Client: What is the starting design, and how does it sit?

Consultant: It is a nanobody against a polyhydroxyalkanoic acid system protein from the Bacteroidota/Chlorobiota group. All structures and binding changes here are computed, not measured.

Target: MSYFEINYPHKLGANNACEKIRSHLKKLNQEYSDVITQKVENWNGNHGKIDVGIKGFKISCDIEVNDESVKISGDLPPTLFFFRGSIKQKIEEELSEILS

Starting nanobody, numbered sequentially: EVQLVESGGGLVQAGGSLRLSCAASGFTVSNFPMYWYRQAPGKEREWVAAIKDPRNTIYADSVKGRFTISRDNSKNTVYLQMNSLKPEDTAVYYCNVLRFDGLRPFDQYWGQGTQVTVSS

Computed backbone of the complex, before any changes:
């Protein structure tokens, strides 16, 4: 398994940031509905656990939304090892769009 | 048009060796990670090996030490050298390229597959 971690700063407060993140995840579900094979999304307050299948790849991650930052961490299958940096960069681009 | 054509499969006795080839067209193999997968009857397709470049290869635990992925950039071809074959290696072997272009996270292209049968 290949681990990644992102700590992204913001000034929205935990509840507002979490609401924006959860709303964006719904948009991503629609945008990628043709390639998502399964998805399990569970939230306990501002802490989310996501397990998703995309084009045969199983990805798991945890999202922790704090007042001044969002921490996203996860495990990638070995087949995605070579793309860990690109995946991390893409997630950071999405966060910059929704938490600005 | 991206195309992947596997060859080199066949019938071999346990303990034997085979070398599979994957001829690629429509892209340059050295620009993308290349993969081998396999699918045994009644099972899901499973990953076997991957190569980004000659110094960056990874293998499934079940084949590590027995299989070697490599490539020849002048022939735009990826290889899978399979040694010490076991009946459990019997499967259709598929070549695969995975691309990440930012619009969609994963574009995948598959070959038609080549049958490997390992007799006991």
């Amino acid at each position: 398994m290949s681990y990644f971690e992102i700590n992204y700063p913001h000034k929205l407060g935990a509840n507002n940031a979490c609401e924006k993140i959860r709303s964006h995840l719904k948009k991503l579900n629609q945008e990628y509905s043709d390639v998502i094979t399964q998805k399990v999304e569970n939230w306990n307050g501002n802490h989310g656990k996501i397990d998703v299948g995309i084009k045969g790849f199983k990805i798991s991650c945890d999202i922790e939304v704090n007042d001044e930052s969002v921490k996203i961490s996860g495990d990638l299958p070995p087949t995605l090892f070579f793309f860990r940096g690109s995946i991390k960069q893409k997630i950071e681009e999405e966060l910059s769009e929704i938490l600005s | 048009e991206v195309q992947l054509v596997e060859s080199g499969g066949g019938l071999v006795q346990a303990g034997g060796s085979l070398r599979l080839s994957c001829a690629a067209s429509g892209f340059t193999v050295s620009n993308f990670p290349m993969y081998w997968y396999r699918q045994a009857p009644g099972k899901e397709r499973e990953w076997v090996a991957a190569i980004k470049d000659p110094r960056n290869t990874i293998y499934a635990d079940s084949v590590k030490g027995r299989f070697t992925i490599s490539r020849d950039n002048s022939k735009n071809t990826v290889y899978l050298q399979m040694n010490s074959l076991k009946p459990e290696d019997t499967a259709v072997y598929y070549c695969n390229v995975l691309r990440f272009d930012g619009l969609r996270p994963f574009d995948q292209y598959w070959g038609q597959g080549t049958q490997v049968t390992v007799s006991s």

CDR1, CDR2 and framework Trp47 meet the target's Pro78–Phe83 loop. CDR3 reaches target strand residues Ile54 and Phe57 and helical Tyr32, Ser86 and Ile87. This design is our first reference.

Client: Consider histidine in place of CDR2's Ile58 and asparagine in place of CDR3's Leu98. Does that raise, lower or preserve binding?

Consultant: Lowers it, by prediction, leaving no reliable pose. Ile58 lies against target Phe82, and Leu98 against target Phe57 and Phe83. Polar replacements may suit these aromatic surfaces poorly.

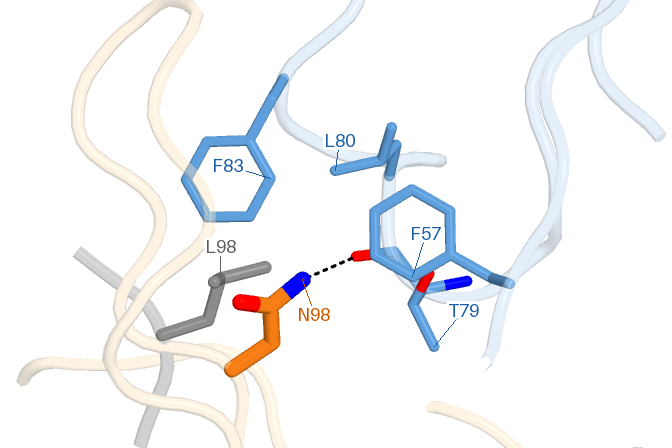
Asparagine in place of Leu98 near target Phe57 and Phe83, with old side chain gray, new orange and target blue. Dashes in these pictures mark polar contacts in a single prediction; only those that persist from model to model count as bonds in the text.

Client: Arginine in place of CDR1's Tyr35, with isoleucine in place of Leu98, would impair recognition. True?

Consultant: True, predicted recognition suffers badly and placement becomes uncertain. Tyr35 rests on target Thr79 and hydrogen-bonds to its backbone, a fit arginine may not reproduce.

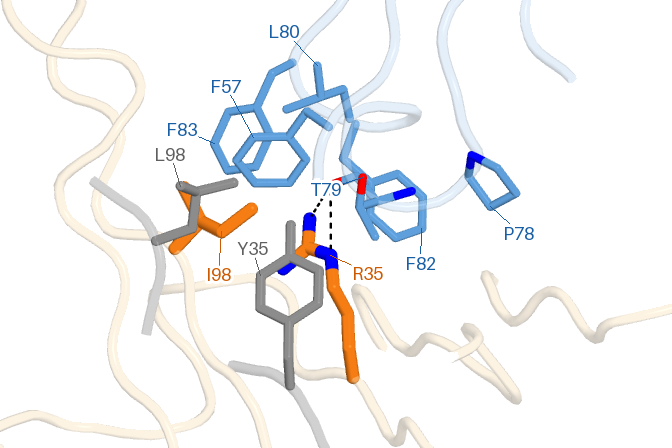
Arginine 35 and isoleucine 98 substitutions near target Thr79 and Phe83.

Client: Is the mutant with methionine in place of CDR2's Asn56 and threonine in place of CDR3's Gly102 a weaker or stronger partner?

Consultant: Neither, by prediction. Methionine keeps the contact with target Phe82, and threonine, like glycine, only grazes target Lys90.

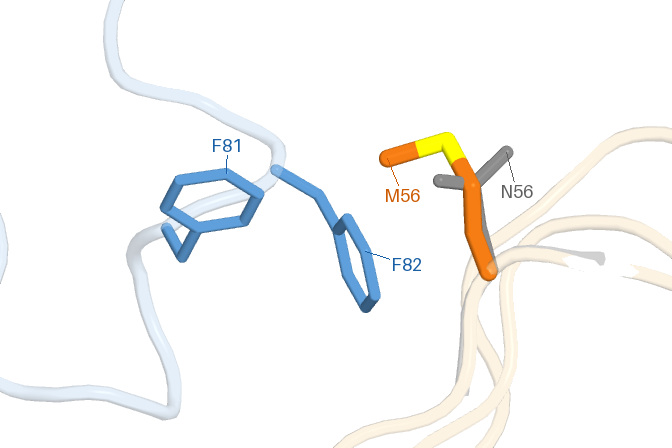
Methionine in place of Asn56 near target Phe81 and Phe82.

Client: Could valine in place of CDR2's Lys52 and glutamate in place of CDR3's Asp107 cost some grip?

Consultant: Yes, the modelled grip loosens, with no trustworthy pose. Lys52 lies along target Phe82, which shorter valine may struggle to cover; Asp107 only brushes target Lys55.

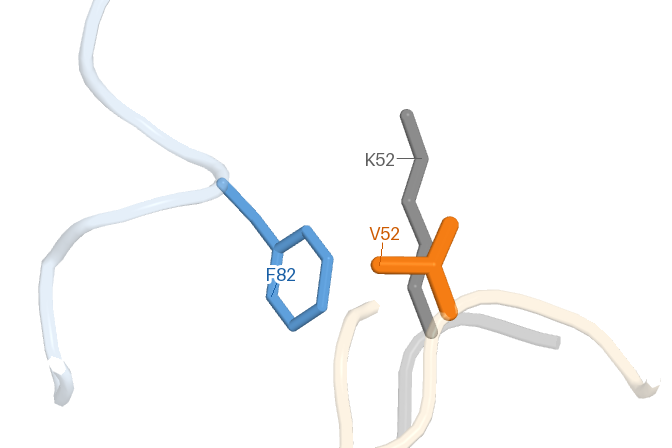
Valine in place of Lys52 near target Phe82.

Client: Consider arginine in place of Tyr35 and asparagine in place of CDR3's Phe100. What happens to binding?

Consultant: Predicted binding falls sharply, without a dependable pose. Phe100's ring covers target Phe83 and Ser86, and asparagine offers less nonpolar surface. Both arginine mutants fare badly, though neither isolates that substitution.

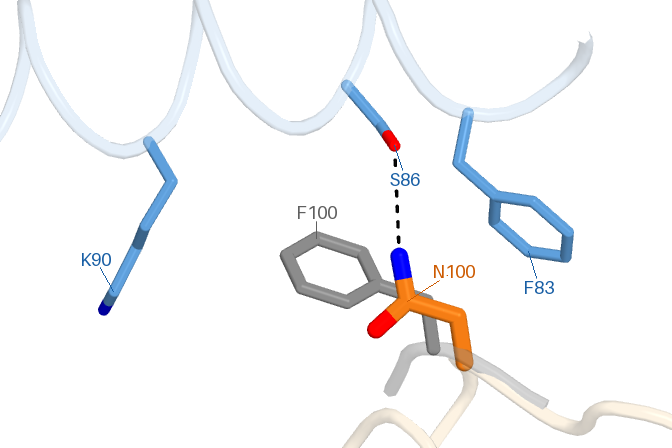
Asparagine in place of Phe100 near target Phe83 and Ser86.

Client: Methionine in place of Phe100, with leucine in place of CDR3's Phe106, would impair recognition. True?

Consultant: Not true; predicted recognition stays steady. Phe106 touches target Ile54, Phe57, Ile59, Leu80 and Ile87, whereas leucine holds no lasting contact. Methionine meets target Leu80 and Phe83, and binder Tyr37 gains a hydrogen bond to target Thr79, perhaps compensating.

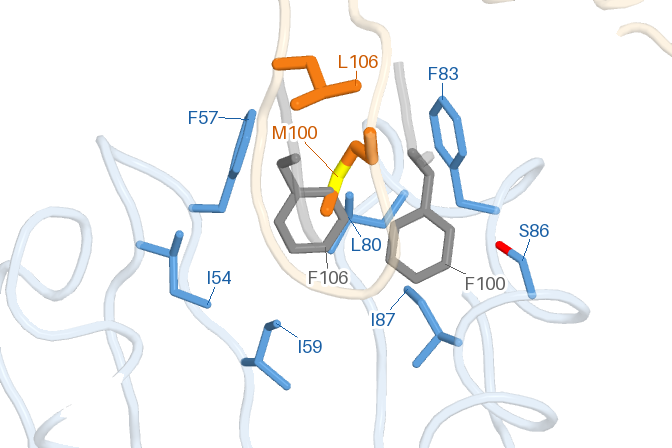
Methionine 100 and leucine 106 substitutions near target Phe57, Leu80 and Phe83.

Client: Is the mutant with glutamine in place of CDR2's Ile51 and phenylalanine in place of CDR3's Leu103 weaker or stronger?

Consultant: Apparently neither, as computed. Before and after, these positions merely skim target Phe82 and Tyr32, respectively.

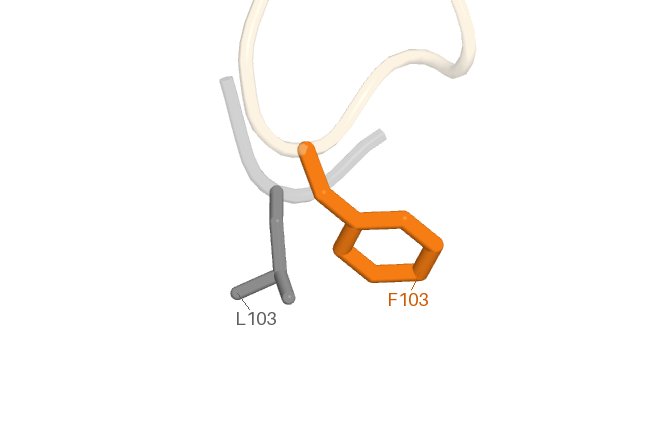
Phenylalanine in place of Leu103, with no target residue close enough to draw.

Client: Could tyrosine in place of Ile58 and leucine in place of Phe106 cost some grip?

Consultant: Yes, the predicted grip loosens. Tyrosine adds target Phe81 to the Phe82 contact, but leucine again abandons the hydrophobic patch, and gains elsewhere seem insufficient.

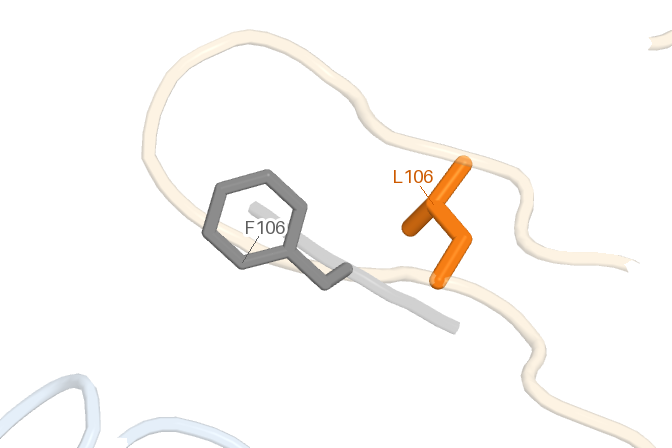
Leucine in place of Phe106, with the old binder overlaid on the new pose and no target residue within drawing range.

Client: Consider serine in place of CDR2's Ala50 and methionine in place of Phe106. Does binding rise, fall or hold?

Consultant: It holds in the model, but the pose shifts. Methionine leaves the patch and just brushes target Lys55. Serine sits closer against target Phe82, and binder Phe100 reaches target Leu80, possibly offsetting the loss.

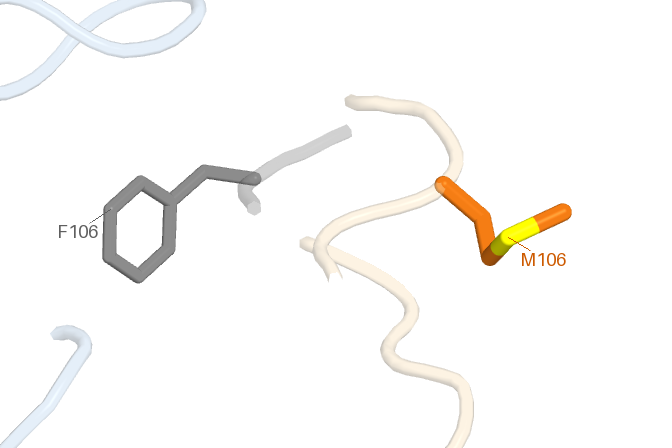
Methionine in place of Phe106, with the old binder overlaid on the new pose and no target residue near enough to show.

Client: Arginine in place of Leu103, with leucine in place of CDR3's Pro105, would impair recognition. True?

Consultant: Not true; predicted recognition improves, making this the reference. Leucine keeps proline's contact with target Tyr32 and adds target Ile54, plausibly extending the hydrophobic fit. Arginine stays marginal. Binder Gly102's backbone bonds to target Tyr32, while binder Arg104 loses its salt bridge to target Asp34.

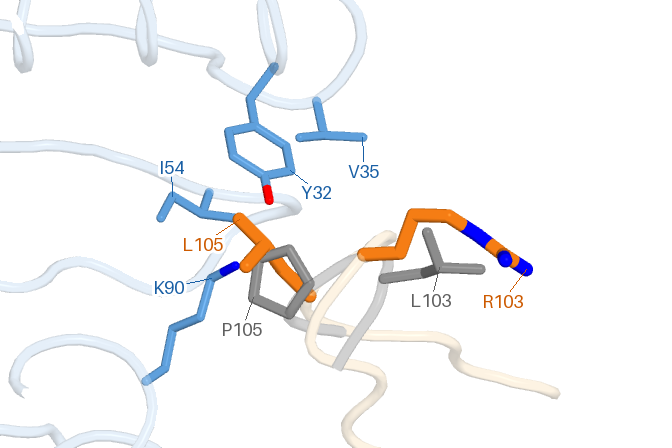
Leucine 105 and arginine 103 substitutions near target Tyr32 and Ile54.

Client: Is the mutant with glutamine in place of Arg103 and glycine in place of Leu105 weaker or stronger?

Consultant: Weaker, the prediction suggests. Glycine loses target Tyr32 and Ile54. A backbone hydrogen bond from position 103 to target Tyr32 and the restored salt bridge apparently cannot compensate.

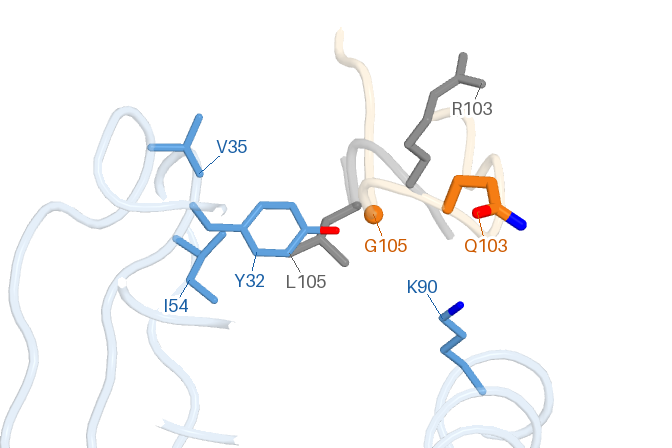
Glycine 105 and glutamine 103 substitutions near target Tyr32 and Ile54.

Client: Could glutamine in place of Leu105 and alanine in place of Asp107 cost some grip?

Consultant: Yes, much of the predicted grip, and the pose is unresolved. Glutamine brings polarity to a nonpolar contact, while alanine removes the salt bridge Asp107 makes with target Lys55 in this reference. Either could matter.

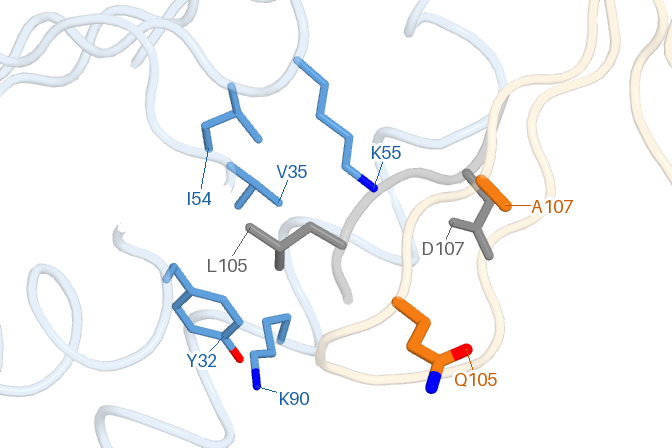
Glutamine 105 and alanine 107 substitutions, overlaid on the reference pose, near target Tyr32, Ile54 and Lys55.

Client: Consider leucine in place of CDR1's Pro33 and methionine in place of Phe106. How does binding respond?

Consultant: It drops steeply in the model, with no settled placement. Pro33 nestles against target Phe82 and Phe83, where leucine may be too large. Methionine was tolerated earlier, but with a shifted pose, so the cause is unclear.

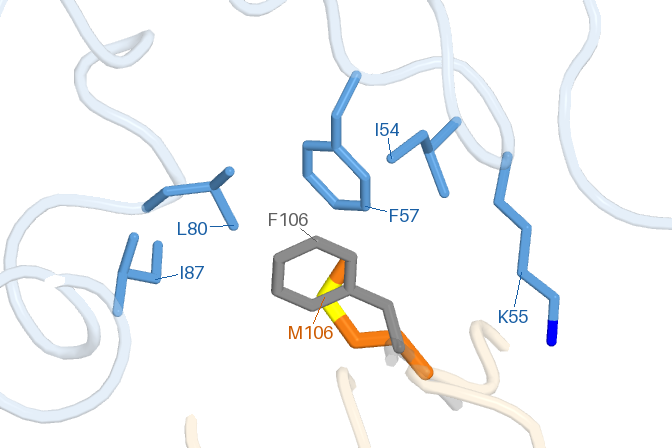
Methionine in place of Phe106 near target Phe57, Leu80 and Ile87.

Client: Valine in place of Pro33, with isoleucine in place of Ala50, would impair recognition. True?

Consultant: Not true; computed recognition improves, and this becomes the reference. Valine retains target Phe82 and Phe83, and isoleucine retains Phe82. The partners are unchanged, so snugger nonpolar packing is only an inference.

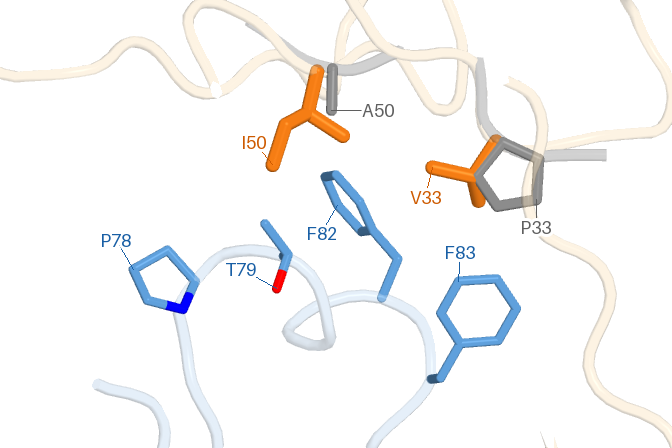
Valine 33 and isoleucine 50 substitutions near target Phe82 and Phe83.

Client: Is the mutant with tyrosine in place of Val33 and tryptophan in place of Leu98 weaker or stronger?

Consultant: Far weaker, by prediction, and lacking a credible pose. Both positions already touch target Phe83, so two bulky rings may crowd it.

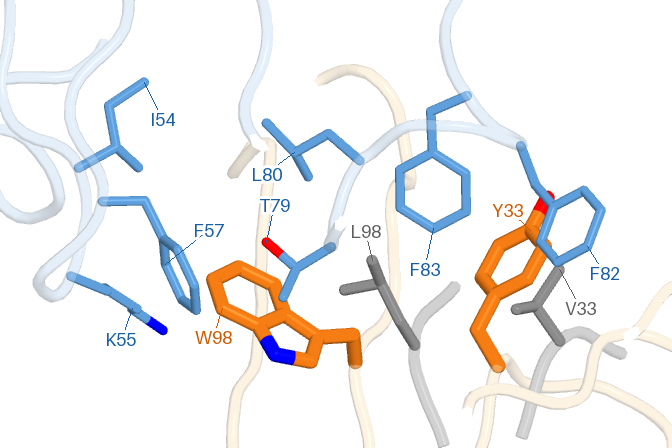
Tyrosine 33 and tryptophan 98 substitutions near target Phe57, Phe82 and Phe83.

Client: Could aspartate in place of CDR1's Asn31 and methionine in place of Phe100 cost some grip?

Consultant: No, the expected grip stays as before. Position 31 makes no stable contact either way. Methionine loses target Lys90 but keeps Phe83, Ser86 and Ile87, suggesting a ring is optional.

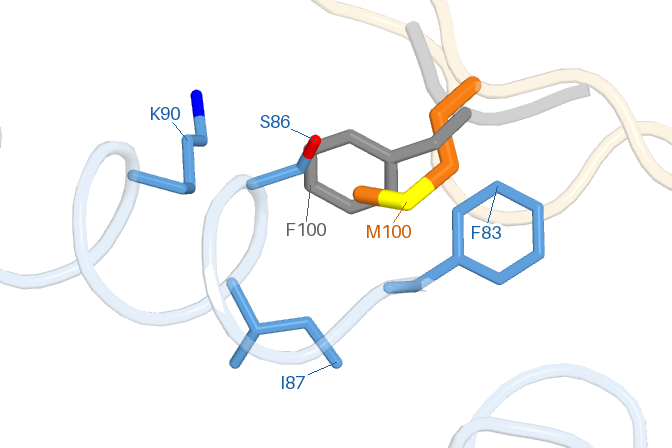
Methionine in place of Phe100 near target Phe83, Ser86, Ile87 and Lys90.

Client: Consider serine in place of Lys52 and valine in place of Ile58. Where does binding go?

Consultant: Down, by prediction. Both still touch target Phe82, but valine loses the reference's contact with target Phe81. Shorter side chains probably cover these rings less fully.

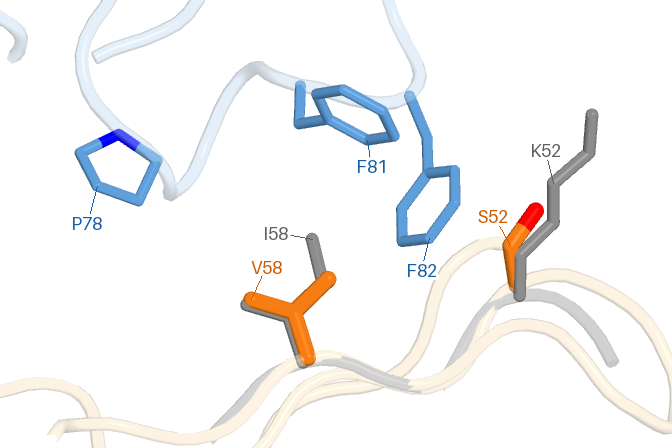
Serine 52 and valine 58 substitutions near target Phe81 and Phe82.

Client: Glycine in place of Val33, with tryptophan in place of Phe106, would impair recognition. True?

Consultant: True, severely in the model, and no convincing pose emerges. Glycine removes the side chain against target Phe82 and Phe83; tryptophan may overfill the patch around target Phe57 and Leu80.

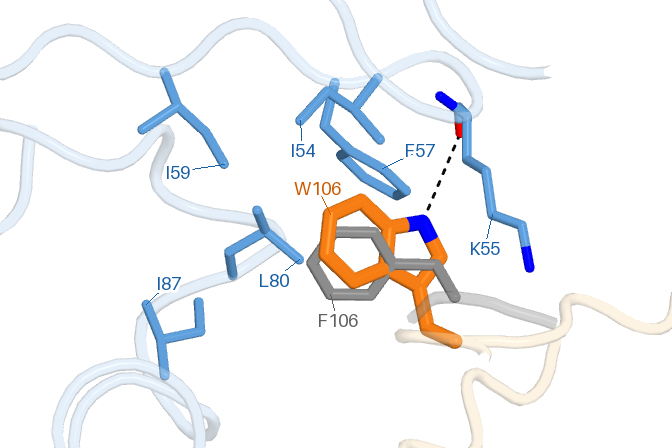
Tryptophan in place of Phe106 near target Phe57, Leu80 and Ile87.

Client: Is the mutant with tyrosine in place of Ile58 and lysine in place of Arg103 weaker or stronger?

Consultant: Weaker, as computed. Lysine keeps the backbone hydrogen bond arginine now makes to target Tyr32, while tyrosine loses target Phe81 and Phe82, the likelier cause.

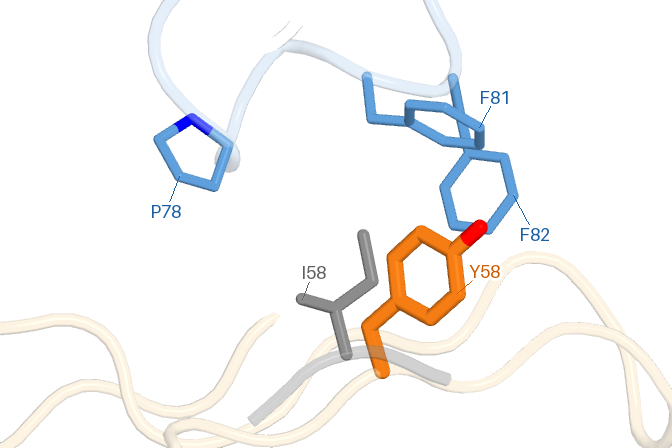
Tyrosine in place of Ile58 near target Phe81 and Phe82.

Client: Which design comes out best?

Consultant: The reference carrying Val33, Ile50, Arg103 and Leu105. Its predicted binding far exceeds the starting design's, with moderate confidence in the interface.

Final sequence: EVQLVESGGGLVQAGGSLRLSCAASGFTVSNFVMYWYRQAPGKEREWVAIIKDPRNTIYADSVKGRFTISRDNSKNTVYLQMNSLKPEDTAVYYCNVLRFDGRRLFDQYWGQGTQVTVSS

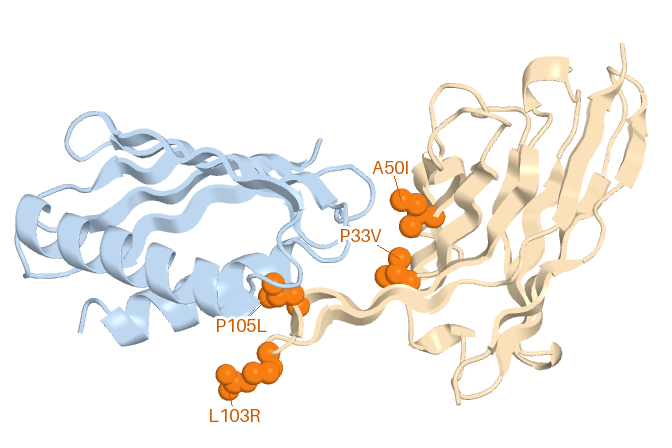
The final complex, target pale blue and binder pale orange, with changed side chains as orange spheres.

Client: What does this target want from a binder?

Consultant: The predictions favor well-sized nonpolar side chains: binder Val33, Ile50, Ile58 and Leu98 around target Phe81–Phe83, and Leu105 against target Tyr32 and Ile54. They also favor binder Tyr35 bonding to target Thr79, long Lys52 beside target Phe82, and Asp107 paired with target Lys55. Binder position 100 accepts phenylalanine or methionine. Phe106 best covers its hydrophobic patch, though some mutants compensate for its loss.

Because substitutions come in pairs, individual credit is uncertain. Still, the predictions argue against arginine at binder position 35, glycine or bulky residues at 33, polar or oversized ones at 98, glycine or glutamine at 105, and shortening 52 or 58.